# Replacements in an antibody Fv against RimM

The target is ribosome maturation factor RimM from a Gammaproteobacteria bacterium.

Target sequence: MPEPGSCQGRDVVQVGTVTGVFGLKGWVKVFSYTDPIESIVDYQPWLIKRGESEQLAEVAQARCQSKKIQVRMRGYDTRDQAEALVGMEIWVERQLFSALDEDEYYWFELKGLAVVNELNERLGTMDSVLETGANDVLVVVPDPTSIDQQERLIPYVQSEVVNKVDLKSGLIRVNWPRDY

Starting Fv, numbered sequentially along each chain: VH: QVQLTESGPGLVAPSQSLSITCTVSGFELTAFQTHWVRQPPGKGLEWLVVISVSGRTKYNSALKSRLSISKDNSKSQVFLKMNSLQTDDTAMYYCARGPSFGYWGQGTTLTVSS VL: DIELTQSPATLSVTPGDSVSLSCRASQSVSYYLHWYQQKSHESPRLLIKYTSRSASGIPSRFSGSGSGTDFTLSINSVETEDFGMYFCQQSLLGRSTFGGGTKLEIK

Modelled complex:
């Protein structure tokens, strides 16, 4: 049984990073990889990591305004303590992502997956998501086994464009011709 | 000073609907999820529903056809509705901040009686 | 949904006794298991979160252990203010659930 404060042997996913400090009372700035970005605080406790160093942390207070996330973690009450957190990665157990939270889970689970179209042509590797006013867009970058060296912007429209995400096989299947 | 305060109608006739409000202070609904939990007199705790930071919801599966939850982040209020009330819906209704419930309201009593 | 079964339903003890309360989950909840105390006419009070971590202000005589499906709340040397109801709660899968409770009462 894994002990609290360890991620070794667990199925975990990175959901953010600590990017800086704010003020004098232990607050930090957090860059969230979740969509929407404030959902990161729903997934607790956090496993915070730097290299081989890892520990569990709990959010004691949070402010989430104007797409900025500021957090005070329990036990980190001074600026010096907060500065020790800068650069730490924030991870959570994959089990926290239920089927009802799939969209938030998919953005982080999709990074690094192979993207293939209906003709089994490999379009590239999923790199990131661009937020738009209508649909989010998958940024698919070429890799050494891709059909070509073109970057593609593929709208995330379930069933119409994105047919299947197969995490077990590491694939995203899309209805997207190579020449789009 | 985290606080949650429930307010509701107290007494409701069978077949009518419940509307109760949780007003929070000391934290933002954009930063923490809110749950509803009820407790019939002399009985245990029954989880009802959560509304997440982003507004997504999950319901007790036995009650989902009768429940709805919403919130207004700017007013720091979370709203619970329950339709088709019966006498066994009589209970204390609590709101709580999750996912572990370190902060609870004092609760509001609902009596369903003709 | 995950069912949590608490046992025993009632536990009668004398102050000074040490006791263990059990919570068993119908499927693994990893370490996402929390314990609450509730006294008459009061809101529940969080005692232990995430299996074994004490909530703020909780006396050290309360401790939690377990993993997966089997969890225990231990009270070392029960005090008179400890009598009341005890509930477990899981928060792993989206629909949270509570156990049926254990009543701790004076013998």
């Amino acid at each position: 049984m894994p002990e609290p404060g360890s991620c070794q042997g667990r199925d975990v996913v990175q959901v953010g990073t600590v990017t800086g400090v704010f003020g004098l009372k232990g607050w930090v700035k957090v860059f969230s990889y979740t969509d929407p970005i404030e959902s990161i605080v729903d997934y607790q406790p956090w496993l915070i990591k730097r290299g081989e160093s890892e520990q569990l942390a709990e959010v004691a207070q949070a402010r989430c305004q104007s797409k900025k996330i500021q957090v005070r973690m329990r036990g980190y009450d001074t600026r010096d303590q907060a500065e020790a957190l800068v650069g730490m990665e924030i991870w959570v157990e994959r089990q926290l992502f239920s089927a009802l939270d799939e969209d938030e889970y998919y953005w982080f689970e999709l990074k690094g997956l192979a993207v293939v179209n209906e003709l089994n042509e490999r379009l590239g590797t999923m790199d990131s998501v661009l937020e738009t006013g209508a649909n989010d867009v998958l940024v698919v970058v070429p890799d050494p086994t891709s059909i070509d060296q073109q970057e593609r912007l593929i709208p995330y429209v379930q069933s119409e464009v994105v047919n299947k995400v197969d995490l077990k096989s590491g694939l995203i299947r899309v209805n997207w011709p190579r020449d789009y | 000073q985290v606080q949650l305060t429930e307010s509701g109608p107290g007494l409701v006739a069978p077949s009518q609907s419940l509307s109760i409000t949780c007003t929070v202070s000391g934290f933002e609904l954009t930063a923490f999820q809110t749950h509803w939990v009820r407790q019939p007199p002399g009985k245990g705790l029954e989880w009802l529903v959560v509304i997440s930071v982003s507004g997504r919801t999950k319901y007790n599966s036995a009650l989902k056809s009768r429940l709805s939850i919403s919130k207004d982040n700017s007013k720091s209020q979370v709203f619970l509705k329950m339709n088709s009330l019966q006498t066994d819906d009589t209970a204390m209704y609590y709101c709580a901040r999750g996912p572990s419930f370190g902060y609870w309201g004092q609760g509001t009593t609902l009596t369903v009686s003709s | 949904d995950i069912e949590l079964t608490q046992s025993p339903a009632t536990l009668s003890v004398t102050p000074g006794d040490s006791v263990s309360l059990s919570c068993r989950a119908s499927q693994s909840v990893s370490y996402y298991l929390h314990w609450y105390q509730q006294k008459s006419h009061e809101s529940p009070r969080l005692l232990i979160k995430y299996t074994s971590r004490s909530a703020s202000g909780i006396p050290s005589r309360f401790s939690g252990s377990g993993s997966g499906t089997d969890f225990t709340l231990s009270i070392n040397s029960v005090e008179t203010e400890d009598f009341g109801m005890y509930f477990c709660q899981q928060s792993l899968l989206g629909r949270s659930t509570f156990g049926g409770g254990t009543k701790l009462e004076i013998k």

All structures and changes in binding are predictions, not measurements.

## Step 1: VH R56K + VL S30G + VL Y50R + VL S52H

This combination is predicted to bind much worse. The model cannot place the Fv reliably, so the new contacts are unknown. The replacements remove the VL S30 hydroxyl that bonds to target E93 and the VL Y50 ring that rests on target Q44 and P45, while VH R56 and VL S52 only graze the target. No single replacement can be blamed, and the starting design remains the baseline.

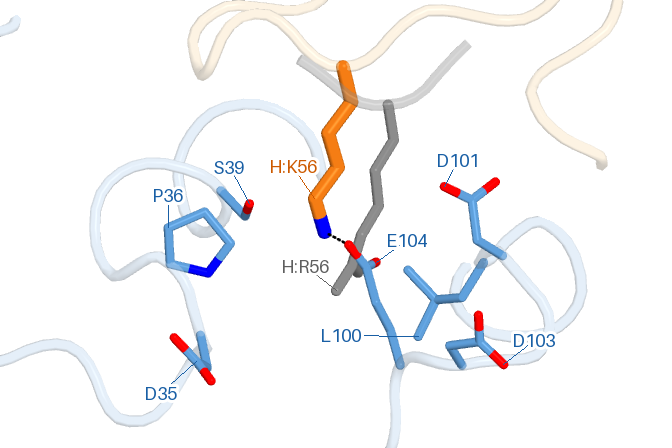
VH R56K near target D35, P36, L100 and E104, with the old side chain gray, the new one orange and target residues blue. Each close-up shows one of several predicted models, with close polar atoms joined by dashes; the text counts only contacts that most of the models share.

## Step 2: VL S30H

Predicted binding is reduced. The CDR-L1 serine hydrogen-bonds to target E93, and a bulkier histidine may be unable to do the same, though the resulting complex is too uncertain to tell. Serine stays.

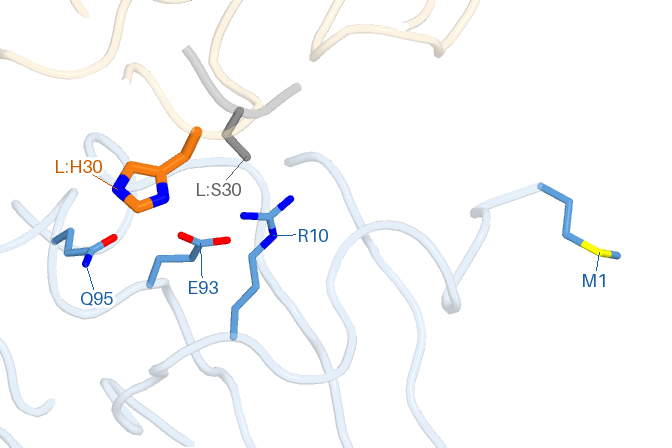
VL S30H with target R10, E93 and Q95.

## Step 3: VL R53W

The Fv is predicted to bind better. In CDR-L2, arginine forms a salt bridge with target E58, whereas tryptophan lies across target P2, P45, L56, A57 and E58. This largely nonpolar surface apparently rewards a broad ring more than a charge pair. VL Y31 also gains contact with target L56, and VH R56 a hydrogen bond to target Y106. This design becomes the baseline.

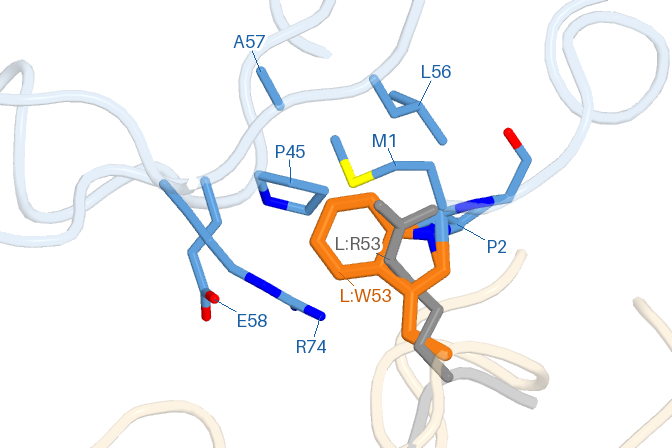
VL R53W with target P2, P45, L56, A57 and E58.

## Step 4: VL W53M

Methionine is predicted to be harmful. Of the surface that tryptophan covers, it retains only target L56, and the bond from VH R56 to target Y106 disappears. Hydrophobicity alone seems insufficient without the ring's breadth, and W53 is kept.

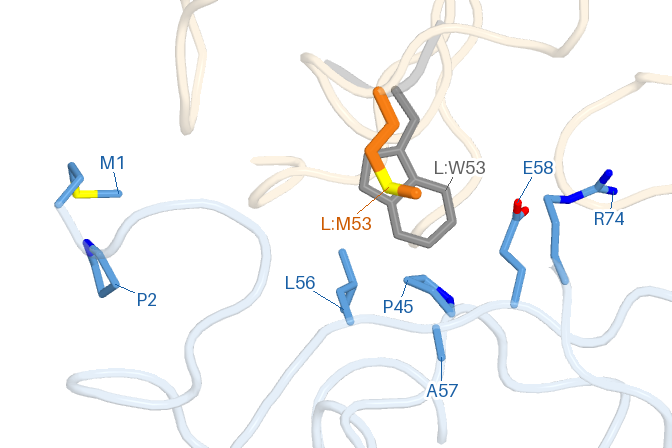
VL W53M with target P45, L56, A57 and E58.

## Step 5: VL Y32W

By the model, this variant is far less likely to bind. The CDR-L1 tyrosine touches target E93 and L96. Tryptophan keeps L96 but trades E93 for Q44 and P45, and VH R56 again loses target Y106. The larger ring may fit poorly beside E93, so the baseline stands.

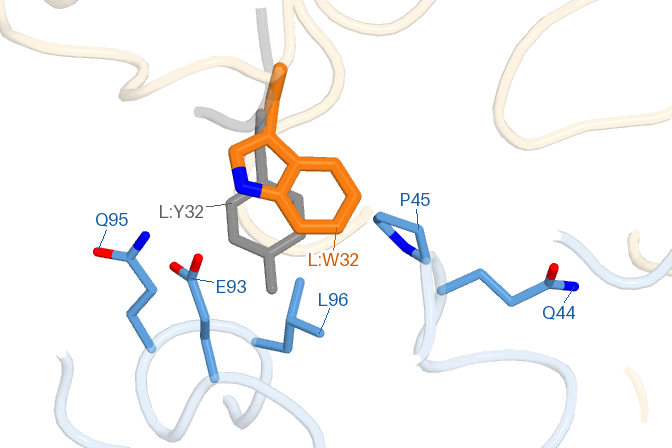
VL Y32W with target Q44, P45, E93 and L96.

## Step 6: VH A31G

The replacement is predicted to be harmless. The CDR-H1 alanine sits against target A62, while glycine only brushes V41 and A62, and VH S54 gains contact with target E38. The methyl group appears dispensable, but with no gain the baseline keeps it.

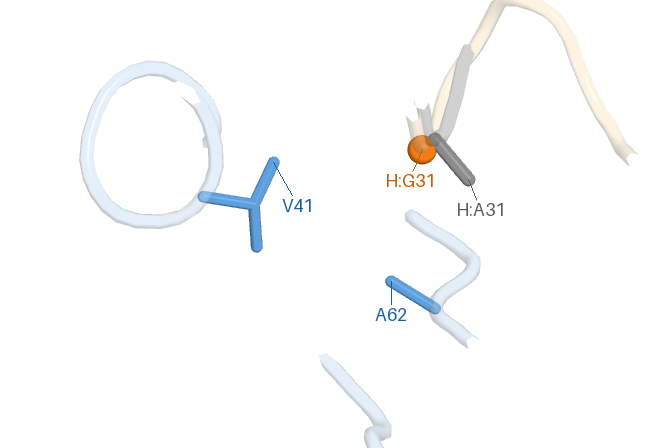
VH A31G with target V41 and A62.

## Step 7: VH A31L

Leucine is predicted to bind worse. It extends beyond target A62 to E38 and R63, and VL Y32 picks up target P45. The added contacts bring no benefit, perhaps because a branched, nonpolar side chain crowds these charged neighbors. It is not retained.

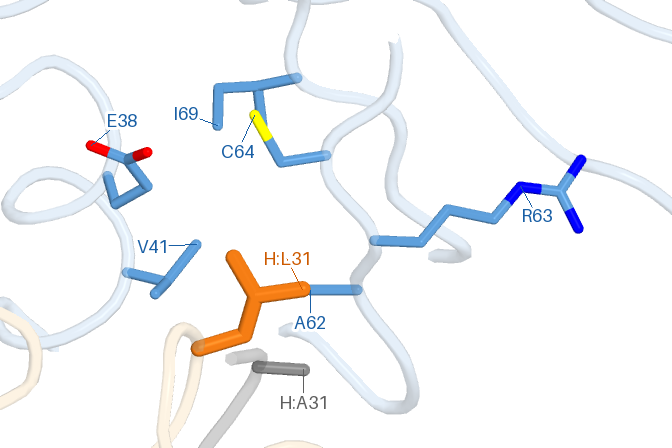
VH A31L with target E38, A62 and R63.

## Step 8: VH S52H

Predicted binding is essentially unchanged. Histidine in CDR-H2 presses against target D42, which serine scarcely reaches, but VH R56 loses its bond to target Y106 and VL W53 loses contact with target E58. These effects may cancel, and the baseline is unaltered.

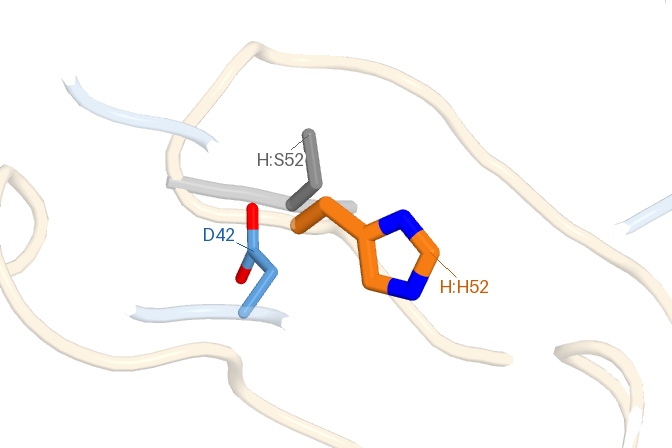
VH S52H with target D42.

## Step 9: VH V53P

Proline is predicted to be very harmful. The CDR-H2 valine nestles against target E38, V41 and D42 and hydrogen-bonds to D42 through its backbone. Proline, which has no backbone NH, loses that bond and the E38 contact. The Fv shifts, and although VH S52 gains a bond to target D42, VH Q33 loses its own. Disrupted bonding around this aspartate is a likely cause, and valine stays.

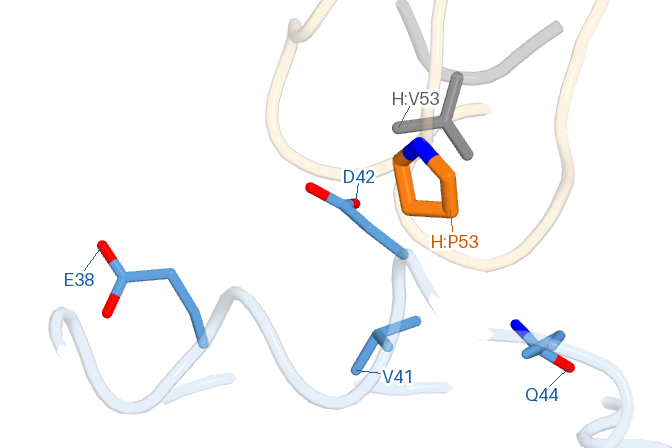
VH V53P with target E38, V41 and D42.

## Step 10: VH V53W

Predicted binding falls sharply, and no dependable arrangement of the complex emerges. Tryptophan keeps the backbone NH but is probably too large for valine's place against the target helix at E38, V41 and D42. It is discarded.

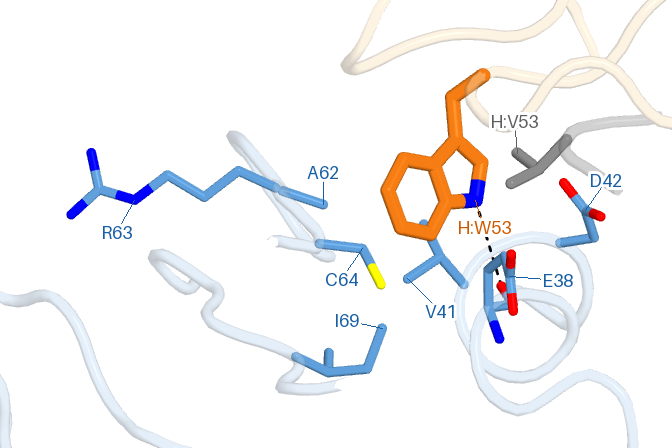
VH V53W with target E38, V41 and D42.

## Step 11: VL L93F

This variant is about as likely to bind as the baseline, by the model. The CDR-L3 leucine contacts target Y43 and L96, and phenylalanine contacts Q95 instead. VL Y31 loses target E93, VL W53 loses target P45, and VH R56 loses target Y106. The contacts do not explain why these losses are tolerated. Leucine is kept.

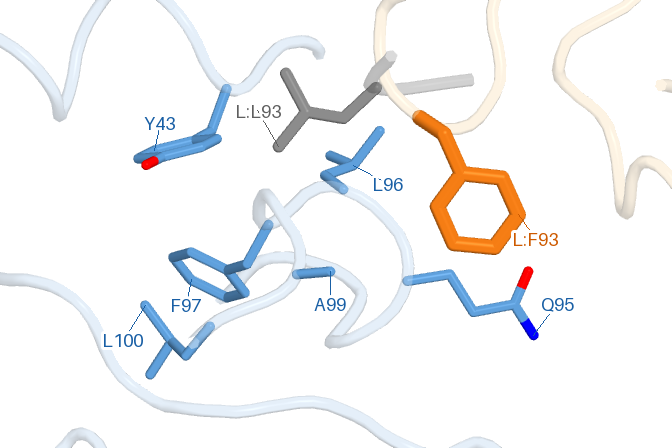
VL L93F with target Y43, Q95 and L96.

## Step 12: VH A31G + VH K58Y + VL Y31I + VL Y32H

Together these replacements are predicted to be helpful. VL H32 keeps target L96 and hydrogen-bonds to E93, where tyrosine made only packing contact. VL I31 retains target P45 but gives up L56 and E93. VH Y58 forfeits lysine's salt bridge with target D101, and VH G31 skims target V41, A62 and R63.

Elsewhere, VH T30 gains a bond to the backbone of target C64, VH P99 meets target Q44, and VH R56 switches from target Y106 to Y43, while VL W53 loses target P45. The new hydrogen bonds may contribute, but no replacement can take the credit, and A31G alone was neutral. All four enter the baseline.

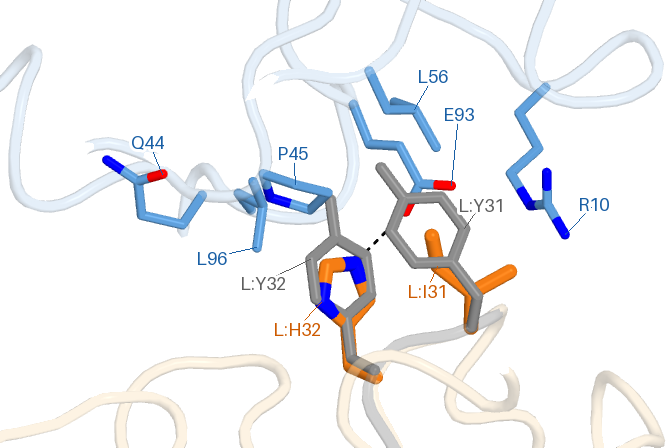
VL Y31I and VL Y32H with target P45, L56, E93 and L96.

## Step 13: VH T30S

Serine leaves predicted binding about the same. It preserves the CDR-H1 hydrogen bond to the backbone of target C64 without threonine's packing, suggesting that the hydroxyl matters more than the methyl. VH G26 gains a backbone bond to target Q61, and VL S30 loses a bond to target R10. Threonine stays.

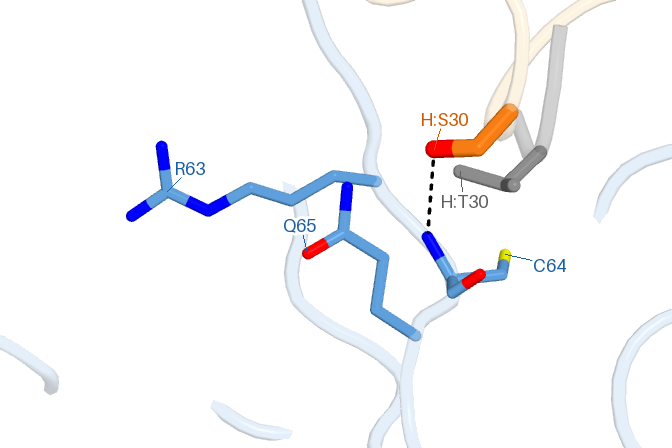
VH T30S with target R63, C64 and Q65.

## Step 14: VH S52K

Predicted binding is improved. Lysine lies against target D42, which serine hardly touches. Histidine also reached D42 without benefit on an earlier baseline, so positive charge may be the difference, although no salt bridge is modelled here. VL R95 does gain one with target D101, and VL L93 meets target A99, while VH R56 loses its bond to target Y43. K52 joins the baseline.

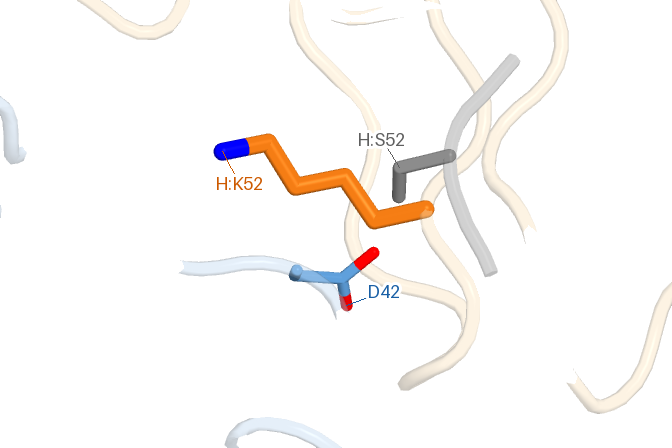
VH S52K with target D42.

## Step 15: VH F32I + VH S54H + VL S30G + VL L93F

The set is predicted to bind worse. VH I32 fails to hold phenylalanine's contacts with target V59, Q61 and A62. VH H54 touches target P36 but lacks serine's backbone bond to D42. VL G30 loses the bond to target E93, while VL F93, like leucine, contacts target A99. The Fv moves, breaking the backbone pairing of VH T30 with target C64. Any of these losses could matter, and none of the replacements is kept.

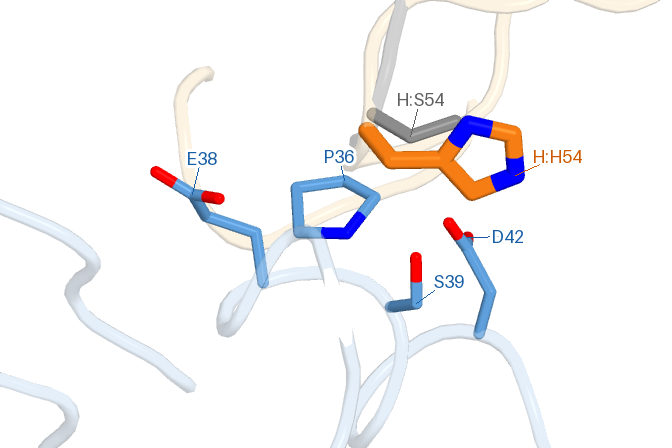
VH S54H with target P36, E38 and D42, the old binder laid onto the new pose.

## Step 16: VL R95Y

Tyrosine is predicted to be harmless. It gives up the CDR-L3 salt bridge with target D101 and finds no stable contact. VH R56 pairs with that aspartate instead, which may compensate. The baseline retains R95.

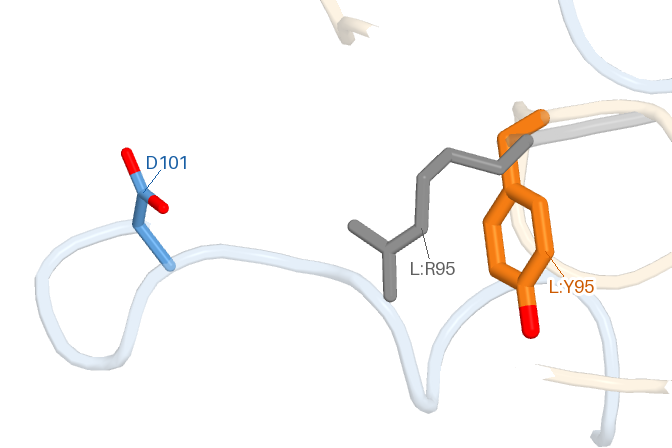
VL R95Y with target D101.

## Step 17: VH G31T

Threonine makes the Fv less likely to bind, by the model. It presses on target A62, which glycine only skims, and the Fv shifts. VH T30 loses its bonds to target C64, VH E28 leaves target R63, and VL K49 approaches the like-charged target R74. As with leucine, a branched side chain seems too bulky here, so glycine stays.

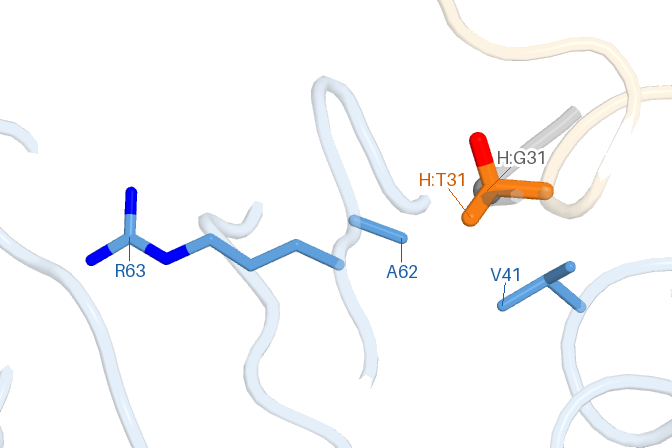
VH G31T with target V41, A62 and R63.

## The final design

The best design comes from step 14 and carries VH A31G + VH S52K + VH K58Y + VL Y31I + VL Y32H + VL R53W. It is predicted to bind much better than the starting Fv, with a confidently modelled interface.

Final sequence: VH: QVQLTESGPGLVAPSQSLSITCTVSGFELTGFQTHWVRQPPGKGLEWLVVIKVSGRTYYNSALKSRLSISKDNSKSQVFLKMNSLQTDDTAMYYCARGPSFGYWGQGTTLTVSS VL: DIELTQSPATLSVTPGDSVSLSCRASQSVSIHLHWYQQKSHESPRLLIKYTSWSASGIPSRFSGSGSGTDFTLSINSVETEDFGMYFCQQSLLGRSTFGGGTKLEIK

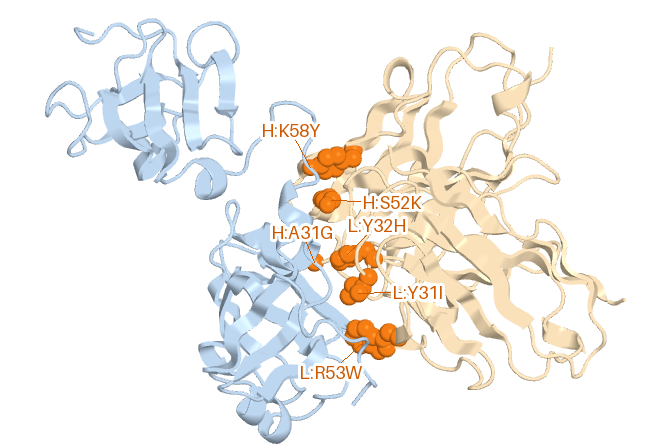
The final complex, with the target pale blue, the Fv pale orange and side chains that differ from the start as orange spheres.

## What the predictions favor

In VH, the predictions favor a polar cluster around target D42: Q33, the backbones of V53 and S54, and lysine at 52. Position 53 suits compact valine, with proline and tryptophan to be avoided. Along the target strand from A60 to C64, they favor threonine or serine at VH 30 and glycine or alanine, rather than a branched residue, at VH 31. VH F32 covers target V59, Q61 and A62, though it is never tested alone.

In VL, they favor a broad aromatic ring at 53 over target L56, A57 and E58, in preference to arginine or methionine. Target E93 is served by hydrogen bonds from VL S30 and H32, and histidine at 30 or tryptophan at 32 is best avoided. VL Y50 on target Q44 and P45, VL L92 on target Q95 and L96, and the salt bridge from VL K49 to target E58 are present in both the starting and final models, but their individual value is untested. VL 93 and 95 appear more tolerant of change.